# Designing a nanobody against a sulfurtransferase

The target is a sulfurtransferase from Gammaproteobacteria.

Target sequence: MPDTLLTNIETDKDGFLKNLSDWSATAASDLAASEKVVLTDAHWEMIYLLQNFYREFQISPSMRALVKYTALKLGKDKGNSIYLLELFPPSPARVASKIAGLPRPANCL

Starting nanobody, numbered sequentially along the chain: QLQLVESGGGLVQAGGSMRLSCAASRNIEDEPMGWHRQAPGKQRELVAKIIVTITTYADSVKGRFTISRDNTKNTVYLQMNSLKVEDTAVYYCAADLGIGKPLYWGQGTQVTVSS

Co-folded model of the target and the binder:
């Protein structure tokens, strides 16, 4: 089937953006819908946090790195696996990275 | 087309307060906004950032500066208290338009803190 989802933006077989610069807030909402996530302010906070992580480290975070980075930047009440799982089930690092337009994180499926 | 216009800068004595404003020409929705500063001969540095409602600050300004947002006015503010001479810089408003895009910058406003 032709892939016209995400307003003609190219994704790989797992739904990750092929080109980071194709990301937009509209694309993020479509990517989130494909993961059955409805974006709230808490989600947007994490999305932009992940983009900052990528700018800083040039890789998508592992789950451990995501927890640590979130705790450092936003506090331990948000920098924990329970909070992240509630926002981005079933695999927070993978799901959040996809929605944020980042590449698939290494060793996190 | 997005335009960012900073205002509120000027001369202030050490220990004083000043409030900077950054008016956006269109609804910027939930785009992250920030204040950066550049002192003469130094690199531009992040001062404060607001992502939705969550704020972060450079260590050098924590407890003295407050970033806030009024979405009804498409305006971001930087309240600067307990100003020090080392806060002297040109202050720039910036919008984060997302991964893969450069920051969008205002023209800047001069803040000069005198002893």
């Amino acid at each position: 089937m032709p892939d016209t989802l995400l307003t003609n933006i190219e994704t790989d077989k797992d739904g990750f953006l092929k080109n980071l610069s194709d990301w937009s807030a509209t694309a993020a909402s479509d990517l989130a819908a494909s993961e059955k996530v409805v974006l709230t302010d808490a989600h947007w906070e994490m999305i932009y946090l992940l983009q900052n992580f990528y700018r800083e480290f040039q890789i998508s975070p592992s789950m451990r790195a995501l927890v640590k980075y979130t705790a450092l930047k936003l506090g331990k009440d948000k920098g924990n696996s329970i909070y992240l799982l509630e926002l981005f089930p079933p695999s927070p690092a993978r799901v959040a990275s996809k929605i944020a337009g980042l590449p698939r994180p290494a060793n996190c499926l | 087309q997005l335009q960012l216009v900073e205002s509120g800068g000027g001369l202030v004595q050490a220990g004083g307060s000043m409030r900077l404003s950054c008016a956006a020409s269109r609804n910027i929705e939930d785009e992250p906004m920030g204040w950066h500063r550049q002192a003469p001969g130094k690199q531009r540095e992040l001062v404060a950032k607001i992502i939705v409602t969550i704020t972060t600050y450079a260590d050098s300004v924590k407890g003295r500066f407050t970033i806030s947002r009024d979405n009804t006015k498409n305006t971001v503010y930087l309240q600067m208290n307990s100003l020090k001479v080392e806060d002297t810089a040109v202050y720039y408003c910036a919008a984060d338009l997302g991964i893969g895009k450069p920051l969008y910058w205002g023209q800047g406003t001069q803040v000069t803190v005198s002893s």

The structures and binding effects described here are model predictions, so experiments might show something different.

## 1. I54N/K101L

What happens when the binder trades a hydrophobic residue for a polar one in CDR2, and a charged residue for a hydrophobic one in CDR3?

Prediction: The effect is negative, so the starting design remains the parent, the best design so far. There, binder I54 rests against target E45, and binder K101 hydrogen-bonds to the target backbone at S21 and W23. Leucine's side chain cannot make those bonds, which may matter, but the candidate has no reliable pose and neither substitution is tested alone.

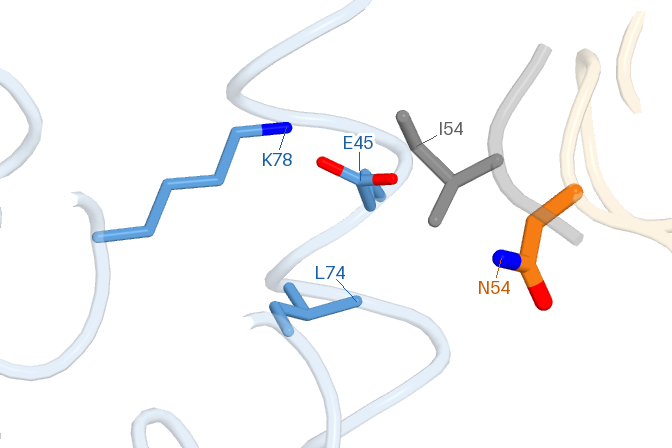
I54N near target E45, L74 and K78, with the old side chain gray, the new one orange and target residues blue. In every panel, a dashed line is a polar contact in that particular model; the text goes by what most predictions agree on, which may be fewer bonds.

## 2. E29R/D30G

Does it matter if CDR1 gives up two negative charges?

Prediction: The pair is neutral and is not kept. Binder E29 has no steady contact, and D30 only grazes target W44 and Y48. Their replacements are similarly peripheral. In CDR2, I51 gains target N52, V52 shifts from target W44 to E45, and I54 from target E45 to L74, with no net benefit.

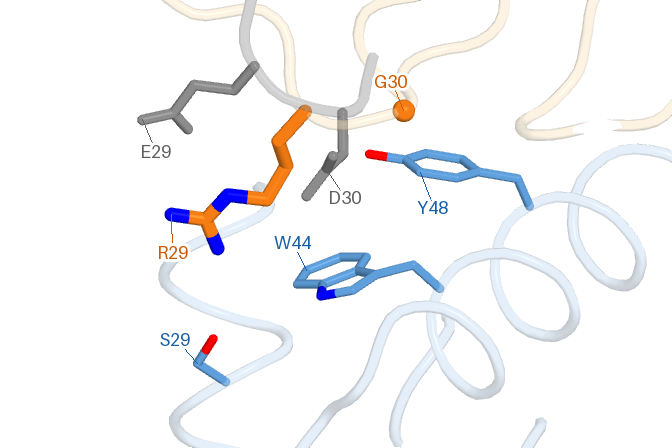
E29R/D30G with target S29, W44 and Y48.

## 3. G98Y

How does an aromatic ring fare in place of a CDR3 glycine?

Prediction: It is strongly deleterious. The parent's G98 hydrogen-bonds through its backbone to target R55, whereas the candidate cannot be placed with confidence. Glycine takes little room and permits unusual backbone angles, so tyrosine may crowd the site or distort the loop.

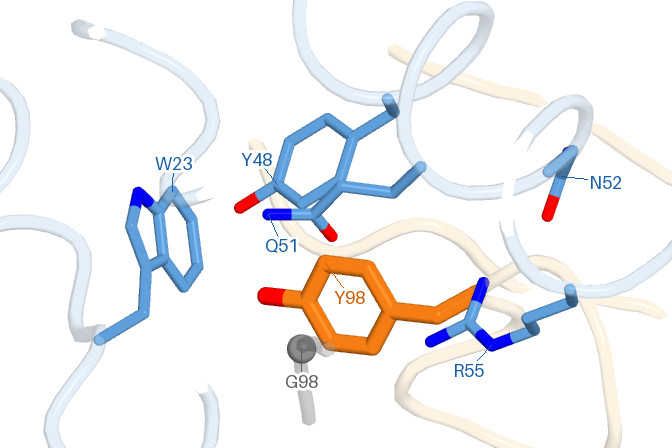
G98Y laid onto the parent's pose, with target W23, Y48, Q51, N52 and R55.

## 4. D30W/I99W

What do tryptophans in CDR1 and CDR3 bring?

Prediction: Together they are highly damaging, leaving no dependable pose. Binder D30 is marginal in the parent, but I99 nestles among target L20, W23, Q51, Y54 and L102 and makes a backbone hydrogen bond to Q51. Tryptophan may be too large for this mostly hydrophobic pocket, although D30W could contribute.

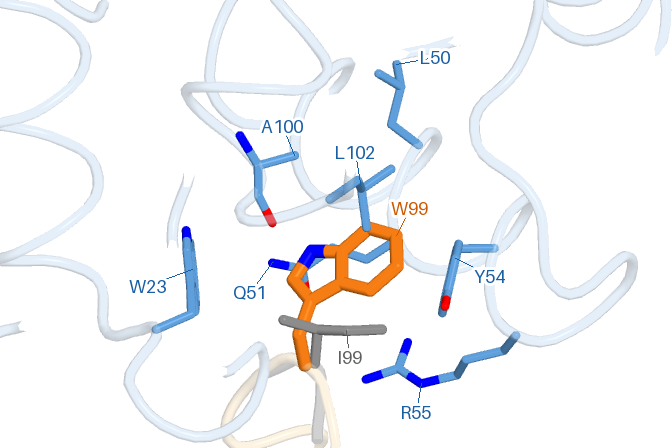
I99W laid onto the parent's pose, with target residues including W23, Q51, Y54 and L102.

## 5. P32N/V52G

What follows from replacing a CDR1 proline and removing a CDR2 side chain?

Prediction: The effect is positive, and this candidate becomes the parent. Binder N32 lies against target Y48, as proline did. Binder V52 packed against target D41 and W44, while G52 just brushes D41. Meanwhile, binder T53 gains a backbone hydrogen bond to target D41, and binder D96 gains packing with target Y48. Glycine may let CDR2 settle closer to the target helix, though this pair alone cannot assign the credit.

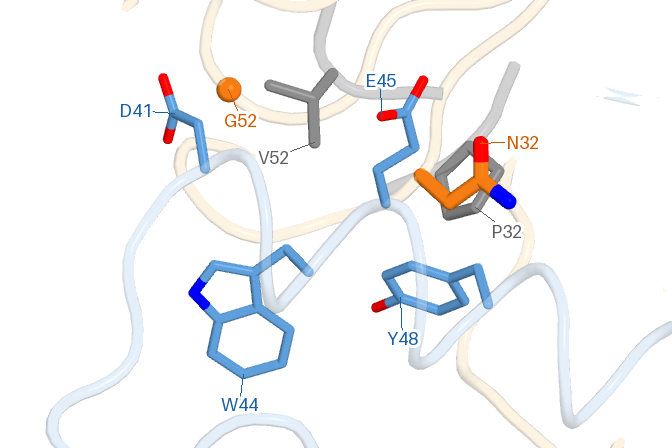
P32N/V52G with target D41, W44, E45 and Y48.

## 6. I51F/G98L

How does the new parent respond to larger hydrophobic residues in CDR2 and CDR3?

Prediction: The result is very unfavorable, with no trustworthy placement. In the parent, I51 sits against target W44 and Y48, and G98 bonds to target R55. Losing that glycine may again be the problem, though phenylalanine could also crowd the target's rings.

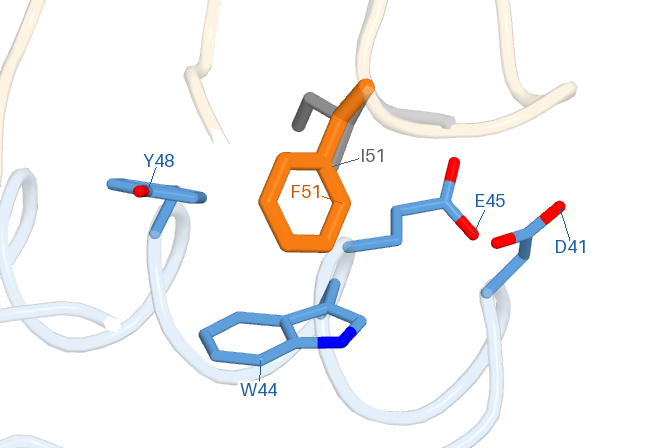
I51F laid onto the parent's pose, with target D41, W44, E45 and Y48.

## 7. N32P

What if proline returns to binder position 32?

Prediction: The reversal is neutral, and the parent keeps N32. Both residues pack against target Y48, although binder K101 loses its bond to the backbone of target S21. This candidate is simply the starting design plus V52G, so the earlier gain appears to come from the glycine.

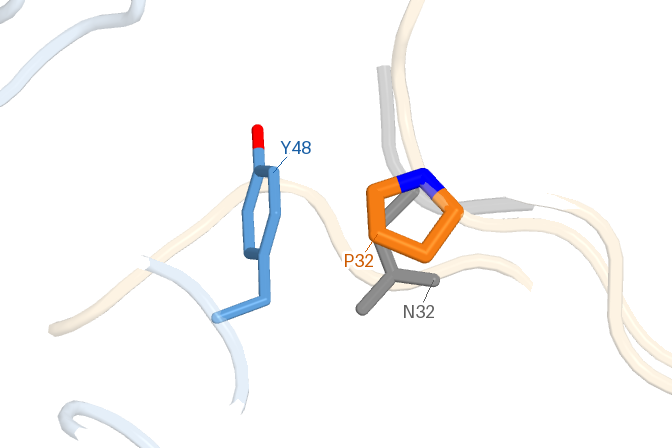
N32P beside target Y48.

## 8. N32M

How does methionine fare at the same position?

Prediction: In this parent, it is strongly deleterious. Binder N32 leans on target Y48, but no reliable pose emerges with M32. Methionine generally suits aromatic neighbors, so the contacts do not explain the result.

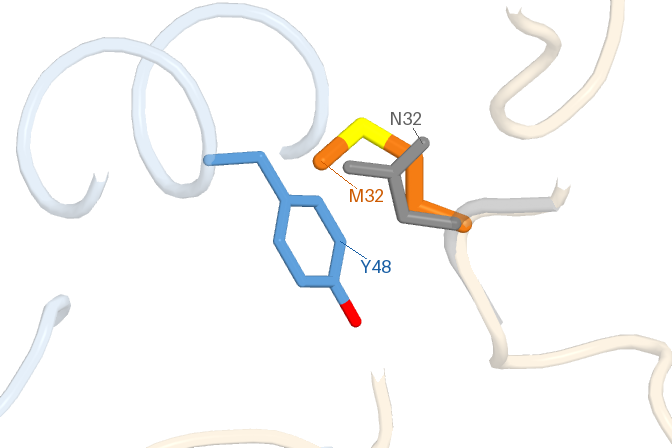
N32M laid onto the parent's pose beside target Y48.

## 9. I99M

What happens when a flexible side chain of similar size replaces binder I99?

Prediction: The effect is negative, and the pose becomes uncertain. Isoleucine fills the target pocket lined by L20, W23, Q51, Y54 and L102. Since methionine is also hydrophobic, the pocket seems to prefer isoleucine's compact, branched shape.

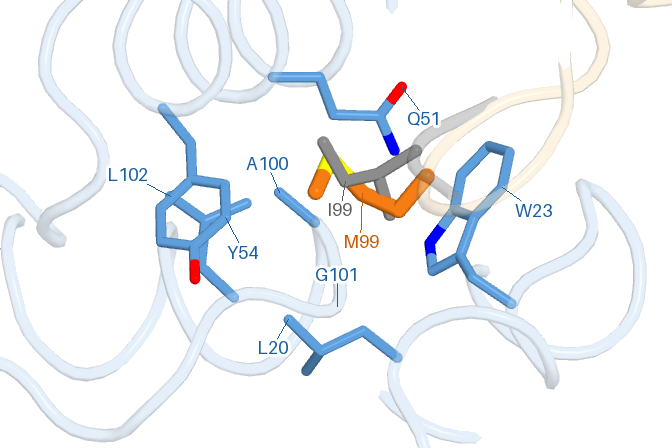
I99M among target residues including L20, W23, Q51, Y54 and L102.

## 10. D30H

What does histidine do in place of the CDR1 aspartate?

Prediction: It is strongly beneficial and is carried forward. Binder D30 makes a backbone hydrogen bond to target Y48 in the parent. H30 keeps this and adds both packing and a hydrogen bond with target W44. Histidine's polar aromatic ring can do both jobs, which plausibly explains the gain.

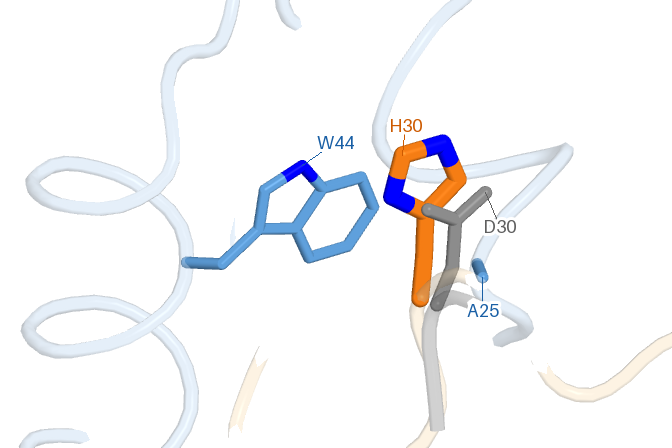
D30H with target A25 and W44.

## 11. G98I/G100E

What if both glycines flanking binder I99 acquire side chains?

Prediction: This is severely damaging, and the binder finds no convincing position. In the parent, G98 bonds to target R55, while G100 only skims target S21. The result fits a need for glycine at 98, but the glutamate's share is unknown.

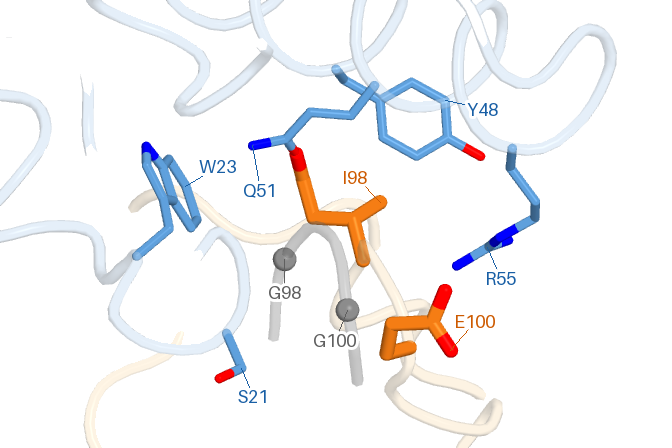
G98I/G100E with target S21, W23, Y48, Q51 and R55.

## 12. M33I

Does exchanging one hydrophobic CDR1 residue for another make a difference?

Prediction: The substitution is tolerated but brings no gain, so it is dropped. Neither residue at binder position 33 touches the target consistently, which probably explains the indifference.

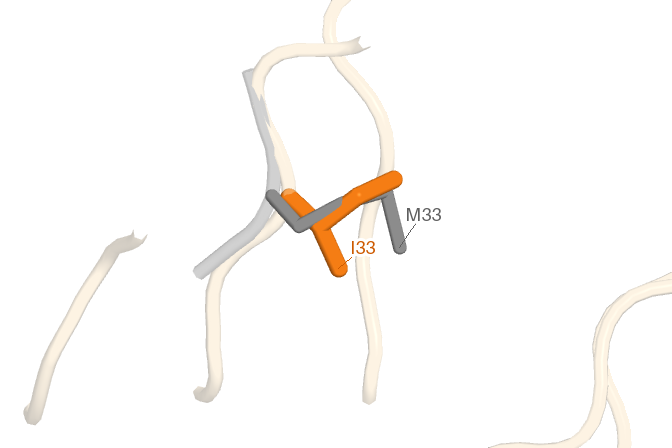
M33I, with no target residue close enough to draw.

## 13. N32L/I51K

How do a leucine in CDR1 and a lysine in CDR2 work together?

Prediction: Their effect is strongly negative, with no credible pose. Binder N32 contacts target Y48 in the parent, and I51 packs across target W44, E45 and Y48. Lysine could in principle pair with E45, but burying its charge may be costly. The leucine may also be responsible.

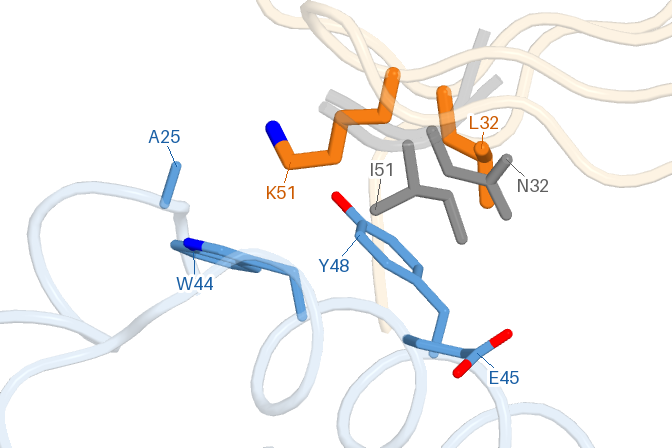
N32L/I51K with target A25, W44, E45 and Y48.

## 14. H30V/G98R

What comes of valine at binder position 30 and arginine at 98?

Prediction: The combination is highly unfavorable, and its placement is unresolved. Valine cannot reproduce the side-chain hydrogen bond from H30 to target W44. Arginine brings bulk and positive charge where G98 bonds to the likewise positive target R55. Either could account for the loss.

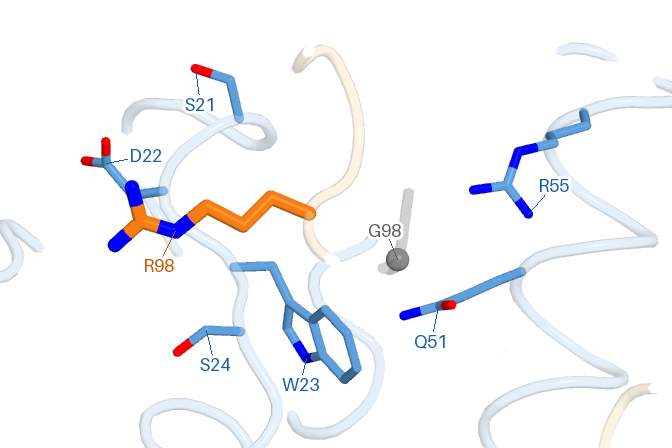
G98R with target residues including D22, W23, Q51 and R55.

## 15. N32M/L97M

What happens with methionines in both CDR1 and CDR3?

Prediction: The pair is advantageous and gives the new parent. Binder M32 packs against target Y48 as N32 did, and M97, like L97, hardly reaches target W23, so the contacts do not explain the gain. N32M alone was strongly deleterious before H30 arrived. Its effect apparently depends on context, perhaps on H30, M97 or both.

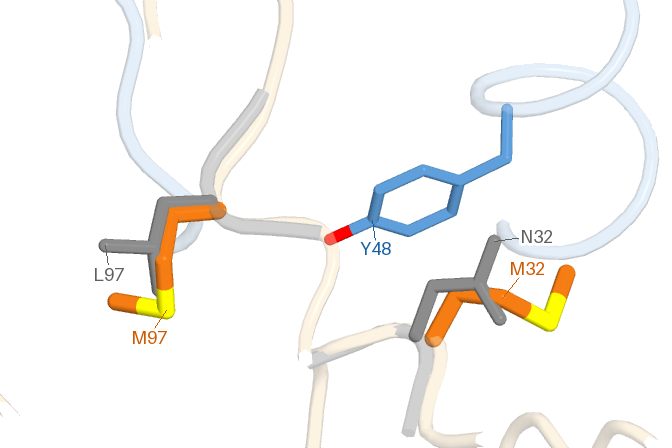
N32M/L97M with target Y48.

## 16. I54R/G100S

How does an arginine near the target's acidic residues fare alongside a CDR3 serine?

Prediction: The outcome is unfavorable. Binder R54 keeps isoleucine's contacts with target D41 and E45, adds A42 and forms a salt bridge with E45, but also nears the positive target K78. Binder S100 presses on target S21, which glycine only grazed. Binder I99 gains target R55 but loses L20 and L102, and binder K101 loses its bond to target S21. Repulsion and a less well seated CDR3 may outweigh the new contacts.

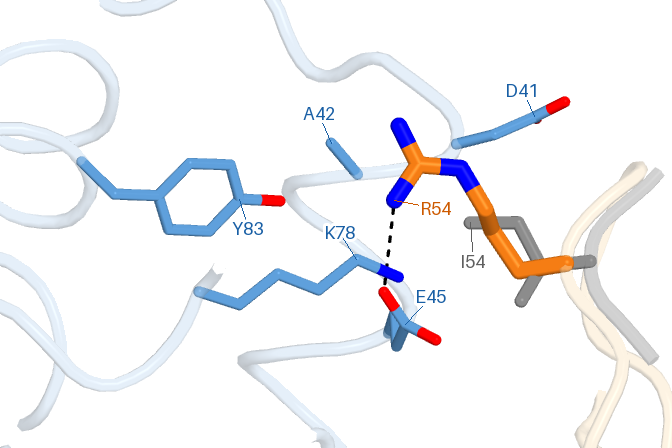
I54R with target D41, A42, E45, K78 and Y83.

## 17. I51L/I99N

What if two binder isoleucines become leucine and asparagine?

Prediction: The change is strongly deleterious, and no pose is well supported. The parent's I51 covers target W44, E45 and Y48, while I99 occupies the hydrophobic pocket. A polar asparagine in that pocket is the likelier cause, though I51L is not tested separately.

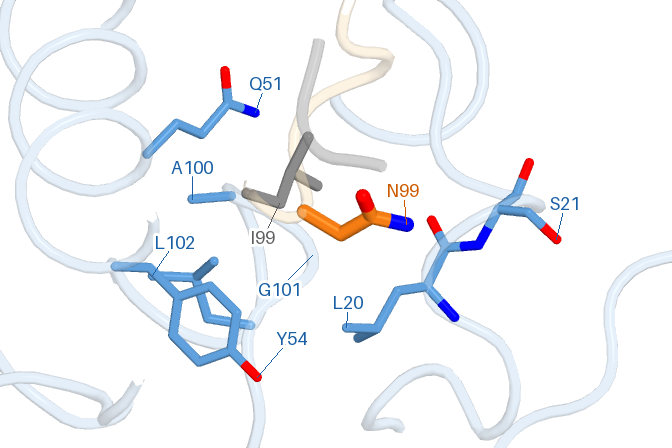
I99N with target residues including L20, Q51, Y54 and L102.

## 18. M97I/I99F

How does phenylalanine suit the pocket, with isoleucine at binder position 97?

Prediction: The effect is negative, and the parent stays. Binder F99 keeps most of isoleucine's contacts but trades target W23 for G101. Binder I97 remains peripheral, brushing target Y48 as well as W23. The hydrogen bonds from binder G98 to target R55, and from binder K101 to target S21 and W23, disappear. The ring may displace the loop, although M97I could contribute.

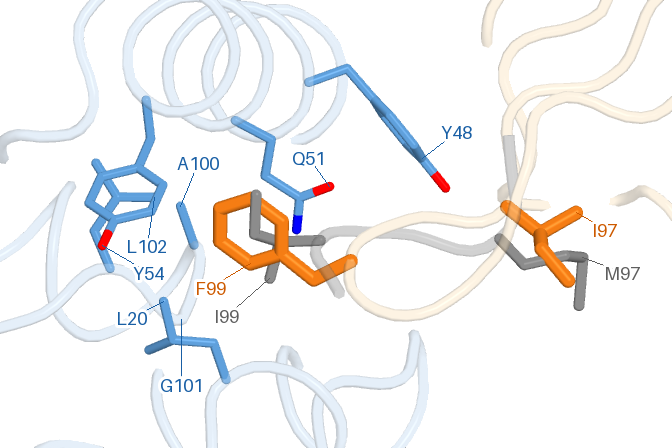
M97I/I99F with target residues including L20, Y48, Q51, Y54, G101 and L102.

## The resulting design

Candidate 15 is the best overall, carrying D30H/P32M/V52G/L97M relative to the start. It is predicted to be far more favorable than the starting nanobody, and its interface is modelled with confidence.

Final sequence: QLQLVESGGGLVQAGGSMRLSCAASRNIEHEMMGWHRQAPGKQRELVAKIIGTITTYADSVKGRFTISRDNTKNTVYLQMNSLKVEDTAVYYCAADMGIGKPLYWGQGTQVTVSS

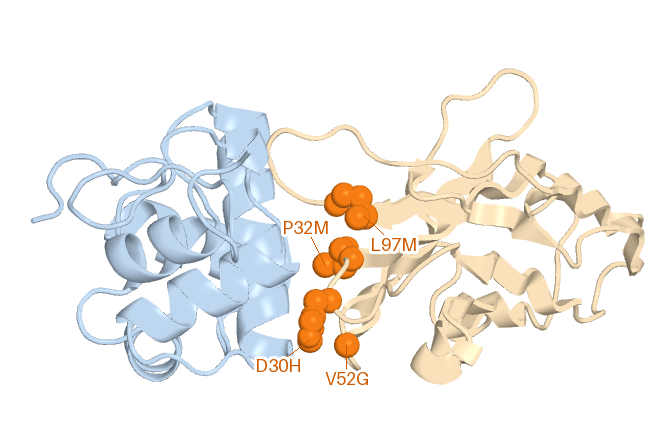
The whole final complex, with the target pale blue, the binder pale orange and side chains that differ from the start as orange spheres.

## What this target wants from a binder

In CDR3, the predictions favor a compact, branched isoleucine at 99 for the target pocket of L20, W23, Q51, Y54 and L102. They also favor glycine at 98, whose backbone bonds to target R55. Around these, binder D96 supplies a salt bridge to target R55, and binder K101 donates hydrogen bonds to the target backbone at S21 and W23.

Along the target helix bearing W44 and Y48, the predictions favor histidine at binder position 30 for both packing and hydrogen bonding. Binder I51 and I54 provide nonpolar packing, and glycine at 52 appears to help T53 bond to target D41. Binder position 32 can meet target Y48 with proline or asparagine, while methionine is favorable only in the design that also has H30 and M97.

The predictions argue against adding a bulky side chain at 98 or reshaping the one at 99. Replacing I51 also looks risky, though that evidence comes only from paired substitutions. Finally, they disfavor changes that gain a local contact while loosening CDR3's packing and hydrogen bonds.